# Designing a nanobody against a thioredoxin-like protein

The target is a thioredoxin-like fold domain-containing protein from Flavobacteriales.

Target sequence: MIRFCFILFACCFAFTARAQVEWISLDELSDRMEGNPKPVFVFIHAPWCGYCRMMEKNVFTDGEVGRGINQDYYSISIDAENSDTLLYRGVLYPPDVQPNGKMINRLAKQIGEVDGKLTFPTCVFLDTNLVVRAQYNSYLKKSELTHILKTLTK

Starting nanobody, numbered sequentially along the chain: QVQLQESGGGLVQAGGSLRLSCTASGRTFNIELMGWFRQAPGKDREFVAAIVLSNDYTDNAGSVKGRFTISRDNAKNTVYLQMNSLKPEDTAVYYCAAKWRKIVSSLKYMDYWGQGTQVTVSS

A model of the two together, with the target as the first chain:
Amino acid sequence: MIRFCFILFACCFAFTARAQVEWISLDELSDRMEGNPKPVFVFIHAPWCGYCRMMEKNVFTDGEVGRGINQDYYSISIDAENSDTLLYRGVLYPPDVQPNGKMINRLAKQIGEVDGKLTFPTCVFLDTNLVVRAQYNSYLKKSELTHILKTLTK
Amino acid sequence: QVQLQESGGGLVQAGGSLRLSCTASGRTFNIELMGWFRQAPGKDREFVAAIVLSNDYTDNAGSVKGRFTISRDNAKNTVYLQMNSLKPEDTAVYYCAAKWRKIVSSLKYMDYWGQGTQVTVSS
């Protein structure tokens, strides 16, 4: 009786697979793009950005958002204060050094500026050639992100 | 598939100079960038310098800028690190590293590593 009930409950709960945005590294993105080119979703954030933490907690963990993004996009998350030097098609891109000594990640700056200003959070959609297709420089609710995904994949 | 061999490490007094060499062998035609990293006792490995083999563009860590110069000899598949004005803080194991061609990548992580050569700077 009890063992049979546990088997039934286990079967009922076996479908709780987590469906959230799958973040990959920049190096892994390069490897995947060579074998299977796909559009790229970019989340640009900063350590002090409260709205960025809220999007991470409430939007990118949502099952519908995760399924929608992971189906058609590779996804990367960029800390804008990451000071790595980047290599892109044989060219070195050191971080941008601000007057106050703060370093801005070069990729975040190149693709994330809207009207000459980089703000957080910013979401960027790149096509399969890594060309900017759309930029959103505000908090996106899960419904807004889902709508954007359906609009762009057409 | 790619082998990296460092040489030129040793003991030197503060203010002195050393030149490190790294020779690559094997399937080197896919290597886009070579560089140097170092690891002091009890610390994480850190970036020192890199050179792009197709165009000789370089980057140096801020802590060594103006003192260290990376260069290469294409005919010998060799990169060099000229280290001038050495300080005790430069004491570390120095590793040669290489990265194969990719569309985009970070220099923080490399695909091939040498065994390392010890550099010791006495006060």

All structures and binding outcomes here are computer predictions, not measurements.

## Design 1

Q: What happens when the nanobody's CDR3 changes lysine 99 to phenylalanine and lysine 102 to leucine?

A: The modelled interface deteriorates sharply, with no reliable pose. Both lysines originally form salt bridges to Asp27 on a target helix, and Lys102 also pairs with the target's Asp31. Hydrophobic replacements cannot balance these charges, a likely cause.

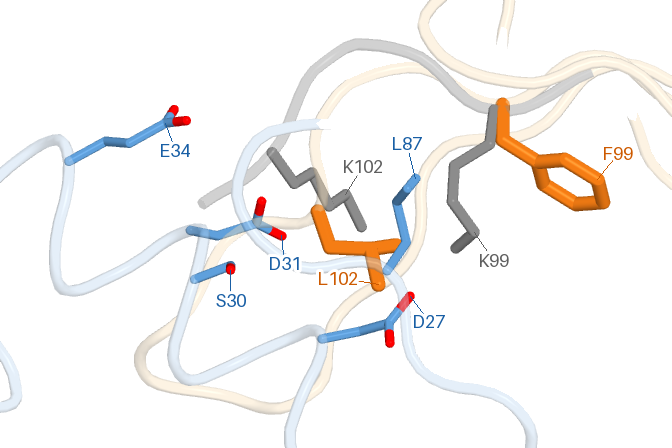
Lysine 99 to phenylalanine and lysine 102 to leucine, overlaid on the earlier pose near Asp27 and Asp31, with old side chains gray, new ones orange and target residues blue. In every panel, a dashed line is a polar contact in that particular model; the discussion ignores those that don't recur across predictions.

## Design 2

Q: How do tyrosine 57 to methionine in CDR2 and leucine 107 to phenylalanine in CDR3 fare?

A: Predicted affinity is lower. Met57 adds packing on the target's Val91 and Leu92, but Phe107 loses the backbone hydrogen bond to the target's Thr85. Neighbouring Ser106 loses its bonds to the target's Asp27 and Asp84, suggesting that the ring displaces the loop.

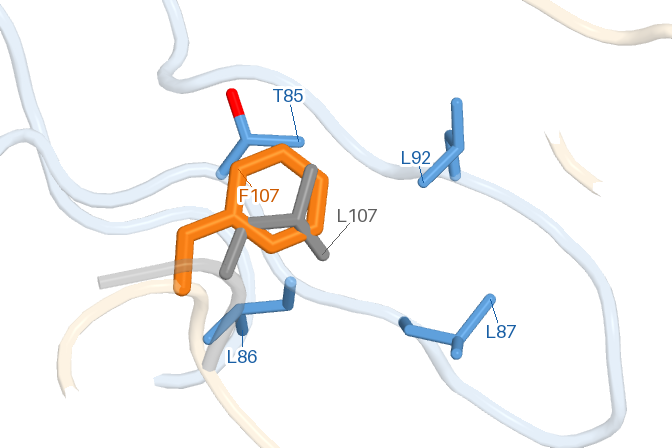
Leucine 107 to phenylalanine, near the target's Thr85 and Leu92.

## Design 3

Q: What about leucine 53 to tryptophan in CDR2 and serine 106 to threonine in CDR3?

A: The pair is predicted to be harmful, and placement becomes uncertain. In the starting design, Leu53 has no stable target contact, while Ser106 hydrogen-bonds to the target's Asp27 and Asp84. Threonine's branch may crowd that spot, though tryptophan could also be responsible.

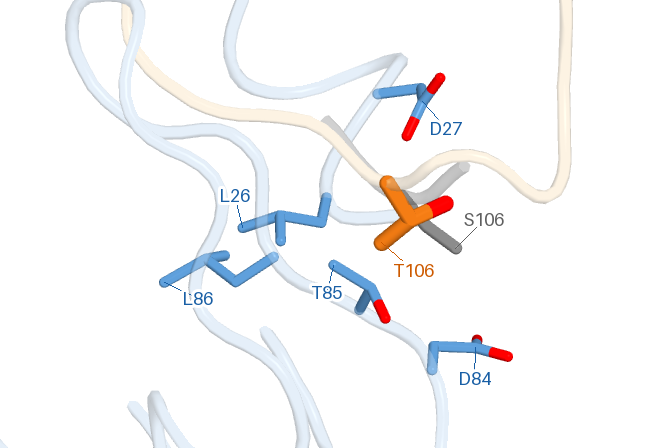
Serine 106 to threonine, near the target's Asp27 and Asp84.

## Design 4

Q: What follows from isoleucine 103 to alanine and valine 104 to proline, both in CDR3?

A: Predicted affinity is much lower, and no dependable pose emerges. Ile103 normally pairs its backbone with the target's Arg89, while Val104 packs against the target's Leu26 and Tyr88 and hydrogen-bonds to its Ser30. Proline restricts the backbone and may distort this stretch.

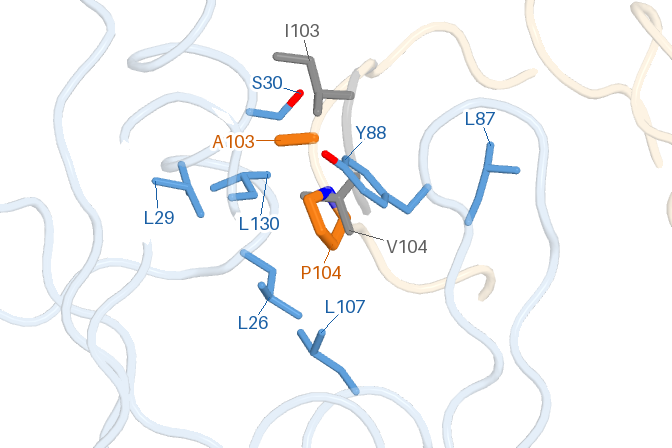
Isoleucine 103 to alanine and valine 104 to proline, near the target's Leu26, Ser30 and Tyr88.

## Design 5

Q: And isoleucine 103 to leucine with valine 104 to proline?

A: The modelled interface deteriorates, again without a reliable pose. Keeping a large hydrophobic residue at 103 softens the loss relative to alanine. Proline, common to both designs, remains a suspect.

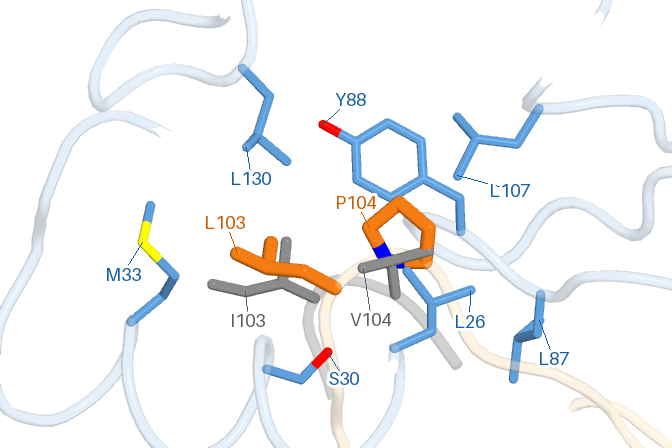
Isoleucine 103 to leucine and valine 104 to proline, near the target's Ser30, Met33 and Tyr88.

## Design 6

Q: What do tyrosine 57 to asparagine in CDR2 and arginine 101 to lysine in CDR3 do?

A: The modelled interface improves greatly, making this the running best. Tyr57 only grazes Leu92 on a target strand, whereas Asn57 hydrogen-bonds to its backbone. Lys101 gives up arginine's faint contact with the target's Glu34. The new bond is a plausible cause, but neither mutation is tested alone.

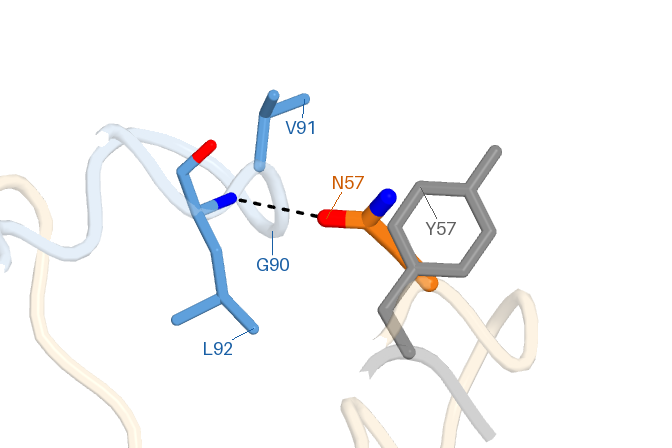
Tyrosine 57 to asparagine, near the target's Val91 and Leu92.

## Design 7

Q: How does CDR2 respond to alanine 50 to isoleucine and asparagine 57 to phenylalanine?

A: Predicted affinity is far lower. Ile50 packs against the target's Leu92, but Phe57 cannot hydrogen-bond to that residue's backbone, and the nanobody's Val52 loses contact with the target's Gly90. Added hydrophobic bulk seems a poor trade for the polar contact.

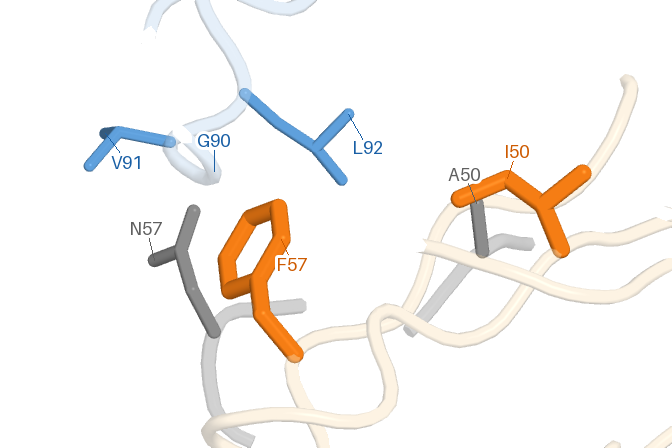
Alanine 50 to isoleucine and asparagine 57 to phenylalanine, near the target's Gly90 and Leu92.

## Design 8

Q: What comes of serine 105 to tyrosine and leucine 107 to proline in CDR3?

A: These mutations are predicted to be very harmful, leaving no credible pose. The original residues pair backbone to backbone with the target's Leu87 and Thr85, respectively. Proline lacks an amide hydrogen and probably disrupts this strand-like pairing.

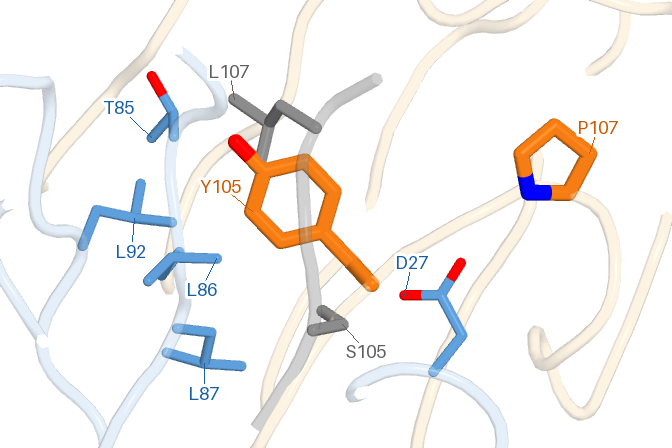
Serine 105 to tyrosine and leucine 107 to proline, near the target's Thr85 and Leu87.

## Design 9

Q: What is the effect of alanine 50 to glycine in CDR2 and serine 106 to alanine in CDR3?

A: The modelled interface deteriorates. Position 50 still just brushes the target's Leu92. Ala106 retains the backbone bond to the target's Asp27 but, lacking a hydroxyl, merely packs against the target's Asp84. That missing hydrogen bond may explain the loss.

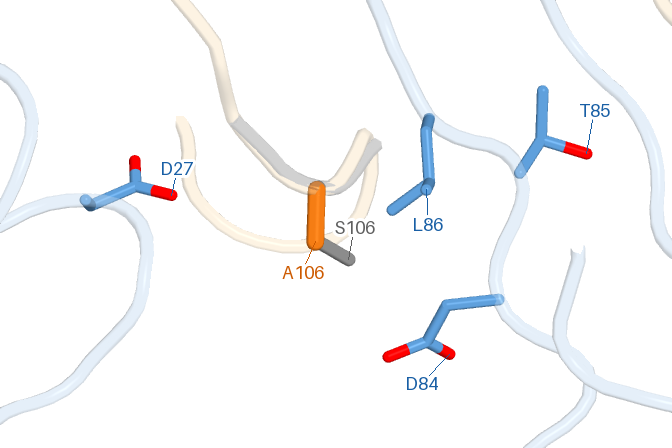
Serine 106 to alanine, near the target's Asp27 and Asp84.

## Design 10

Q: How do serine 105 to glycine and serine 106 to asparagine in CDR3 compare with the running best?

A: Predicted affinity is higher, and both mutations carry forward. Gly105 preserves the backbone pairing with the target's Leu87. Asn106 keeps serine's hydrogen bonds and adds packing on the target's Asp84 and Leu86, while Ile103 gains contact with the target's Ser30 and Leu130. This closer fit apparently outweighs losses that include Lys102's salt bridge to the target's Asp27.

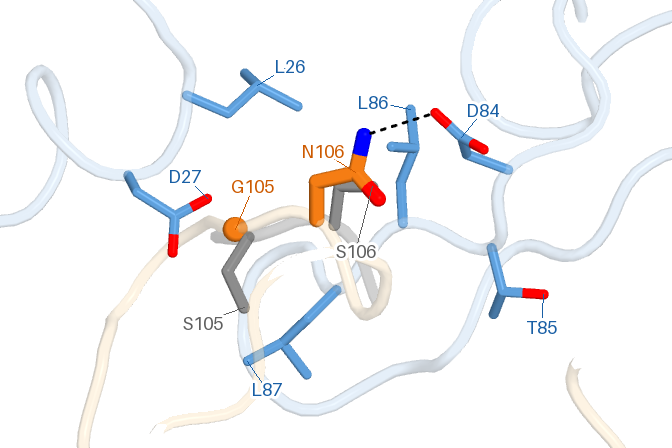
Serine 105 to glycine and serine 106 to asparagine, near the target's Asp84, Leu86 and Leu87.

## Design 11

Q: What about alanine 50 to tryptophan in CDR2 and valine 104 to asparagine in CDR3?

A: The modelled interface deteriorates severely, and the pose is unresolved. Val104 sits among the target's Leu26, Leu29, Ser30 and Tyr88, a largely hydrophobic patch that may not suit an amide. Tryptophan may also be too big beside the target's Leu92.

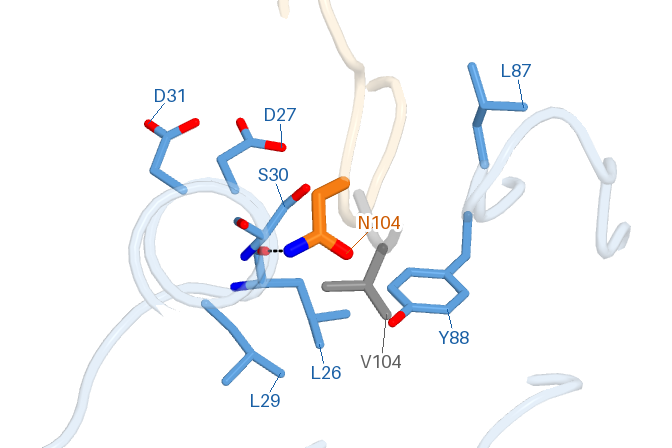
Valine 104 to asparagine, near the target's Leu26, Leu29 and Tyr88.

## Design 12

Q: What happens with leucine 33 to isoleucine in CDR1 and leucine 107 to alanine in CDR3?

A: Predicted affinity is much lower. Ile33 still packs on the target's Leu87. Ala107 keeps its contacts with the target's Thr85 but no longer reaches Leu92. Alanine may leave a gap, although the contacts alone do not explain so large a drop.

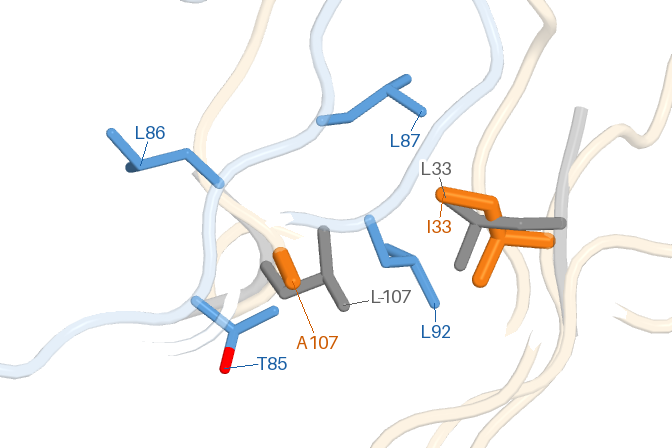
Leucine 33 to isoleucine and leucine 107 to alanine, near the target's Thr85, Leu87 and Leu92.

## Design 13

Q: How do asparagine 57 to tyrosine in CDR2 and isoleucine 103 to valine in CDR3 fare?

A: Together they are predicted to be harmful. Here Tyr57 keeps the hydrogen bond to the target's Leu92 and adds packing, so that bond does not guarantee a good outcome. The shorter Val103 keeps its backbone bonds but stops packing against the target's Arg89, a possible cause.

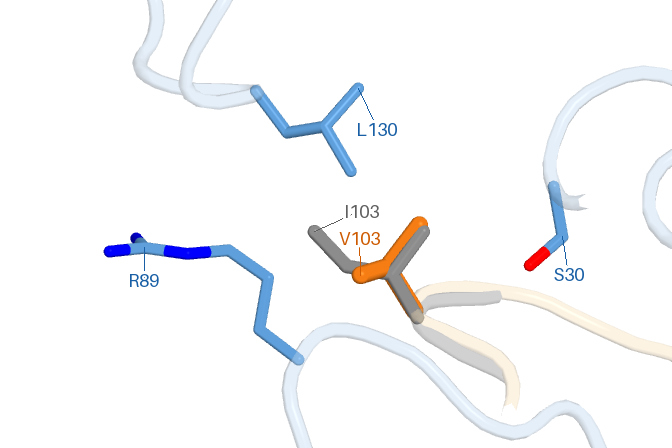
Isoleucine 103 to valine, near the target's Ser30, Arg89 and Leu130.

## Design 14

Q: What follows from valine 104 to glycine and leucine 107 to valine in CDR3?

A: The pair is predicted to be helpful and joins the running best. Gly104 surrenders most of valine's packing, but Ile103 now reaches the target's Leu29, suggesting that glycine makes room for its neighbour. Val107 holds the target's Thr85 and releases Leu92, which the nanobody's Leu33 and Asn57 now pack against. Lys102's salt bridge to the target's Asp31 disappears.

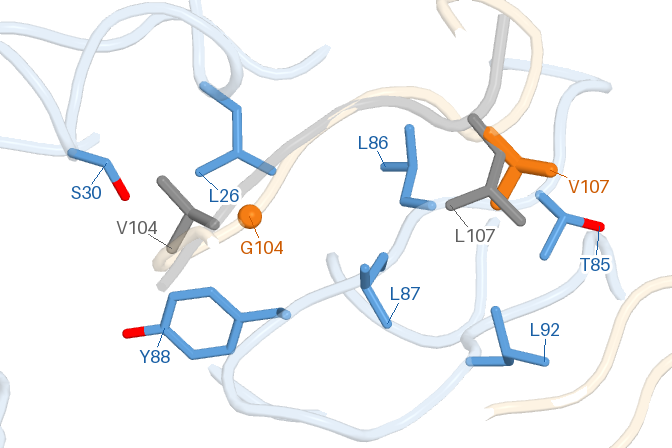
Valine 104 to glycine and leucine 107 to valine, near the target's Leu26, Thr85 and Leu92.

## Design 15

Q: What do glycine 105 to tyrosine and valine 107 to leucine do in CDR3?

A: Predicted affinity is lower. Tyr105 adds packing on the target's Asp27 and Leu87, and Leu107 on its Leu86, Leu87 and Leu92. However, Asn106 loses its backbone bond to the target's Asp27, and Leu33 leaves the target's Leu92. The larger side chains seem to displace useful contacts.

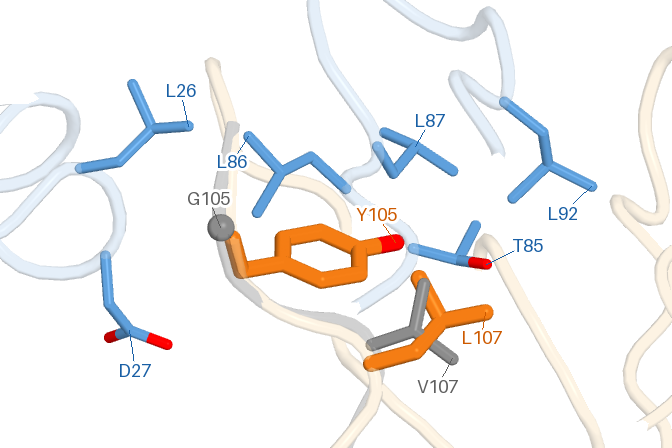
Glycine 105 to tyrosine and valine 107 to leucine, near the target's Asp27, Leu87 and Leu92.

## Design 16

Q: And glycine 104 to asparagine with glycine 105 to arginine in CDR3?

A: The modelled interface deteriorates drastically, with no trustworthy pose. The glycines lie between the target's helix and its Leu87 strand, with Gly105 bonded to that strand's backbone. Larger polar residues may lack the room or flexibility to fit.

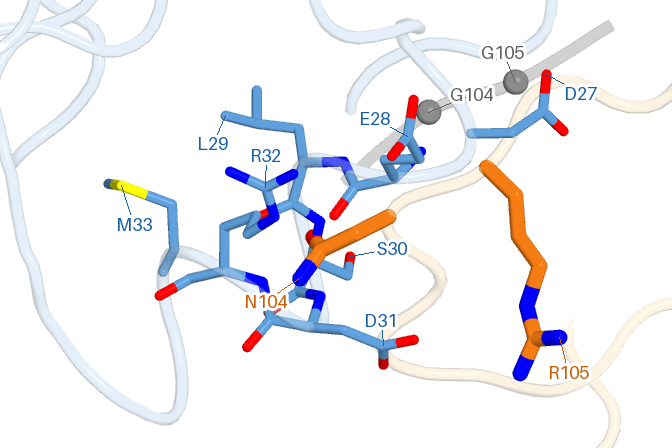
Glycine 104 to asparagine and glycine 105 to arginine, overlaid on the earlier pose near the target's Asp27 and Ser30.

## Design 17

Q: What comes of glycine 104 to valine and asparagine 106 to serine in CDR3?

A: This combination is predicted to be very harmful. Val104 fills the hydrophobic patch again, while Ile103 loses the target's Leu29, Met33 and Tyr88, suggesting that the two compete for space. Ser106 also loses asparagine's contacts with the target's Asp84 and Leu86.

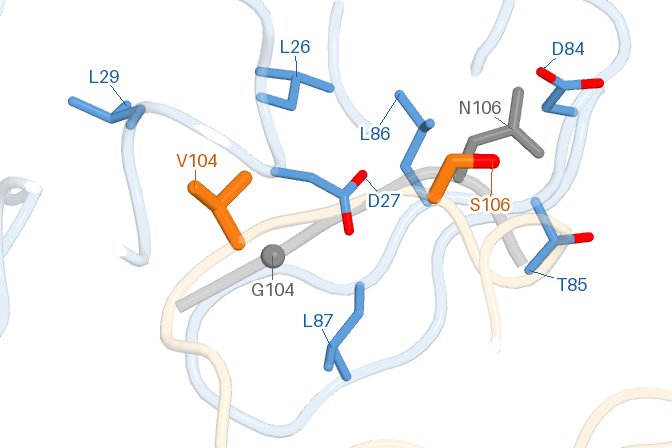
Glycine 104 to valine and asparagine 106 to serine, near the target's Leu29, Asp84 and Leu86.

## Design 18

Q: What is the effect of leucine 33 to aspartate in CDR1 and aspartate 59 to tryptophan in CDR2?

A: Predicted affinity is far lower, and the nanobody cannot be placed reliably. Leu33 packs on the target's Leu92, where a charge probably fits poorly. Asp59 hydrogen-bonds to the target's Thr85 and touches its Leu92 and Pro94, an arrangement that a bulky ring may disrupt.

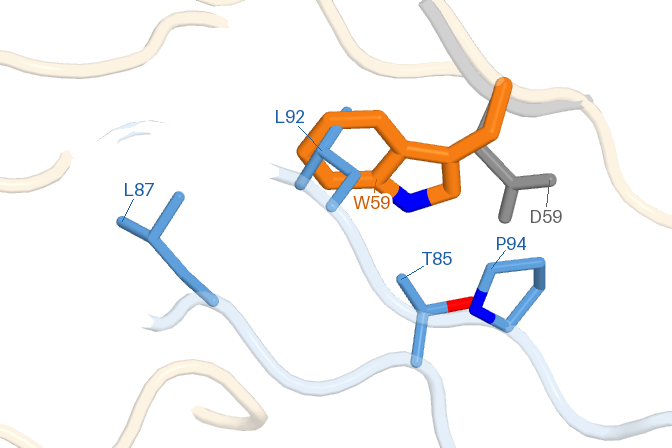
Aspartate 59 to tryptophan, overlaid on the earlier pose near the target's Thr85, Leu92 and Pro94.

## What the predictions favor

Design 14 is the overall best, with a confidently modelled interface and much higher predicted affinity than the start. Its mutations leave it with Asn57, Lys101, Gly104, Gly105, Asn106 and Val107.

Final sequence: QVQLQESGGGLVQAGGSLRLSCTASGRTFNIELMGWFRQAPGKDREFVAAIVLSNDNTDNAGSVKGRFTISRDNAKNTVYLQMNSLKPEDTAVYYCAAKWKKIGGNVKYMDYWGQGTQVTVSS

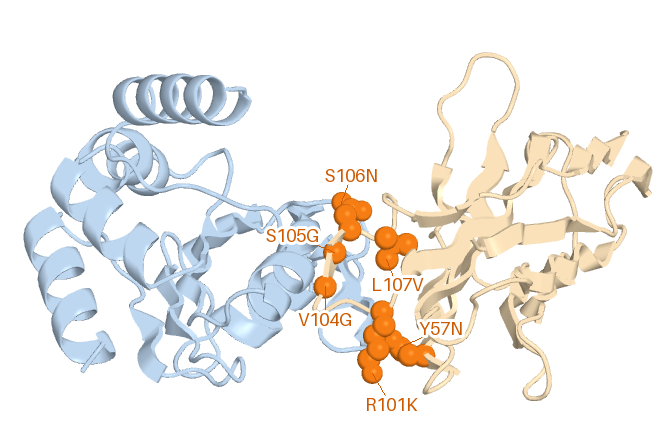
The final complex, with the target pale blue, the nanobody pale orange and side chains that differ from the start as orange spheres.

Because mutations come in pairs, single-position preferences are inferences. The predictions favor a CDR3 whose backbone at 103, 105 and 107 pairs with the target's Arg89, Leu87 and Thr85. Hydrophobic Ile103 covers the target's Leu29, Met33, Tyr88 and Leu130, apparently helped by glycines at 104 and 105, while a medium-sized aliphatic residue suits 107.

The target's Asp27 and Asp84 call for positive or polar partners, supplied by Lys99, Asn106 and Lys108. Its Leu92 is covered by the nanobody's hydrophobic Leu33 and Val52, and compact polar residues at 55, 57 and 59 hydrogen-bond to the target's Gly90, Leu92 and Thr85.

The predictions argue against proline in the paired stretch, asparagine at 104, alanine at 107, added bulk at 50, 57, 59 or 105, a charge at 33, and replacing both Lys99 and Lys102 with hydrophobic residues.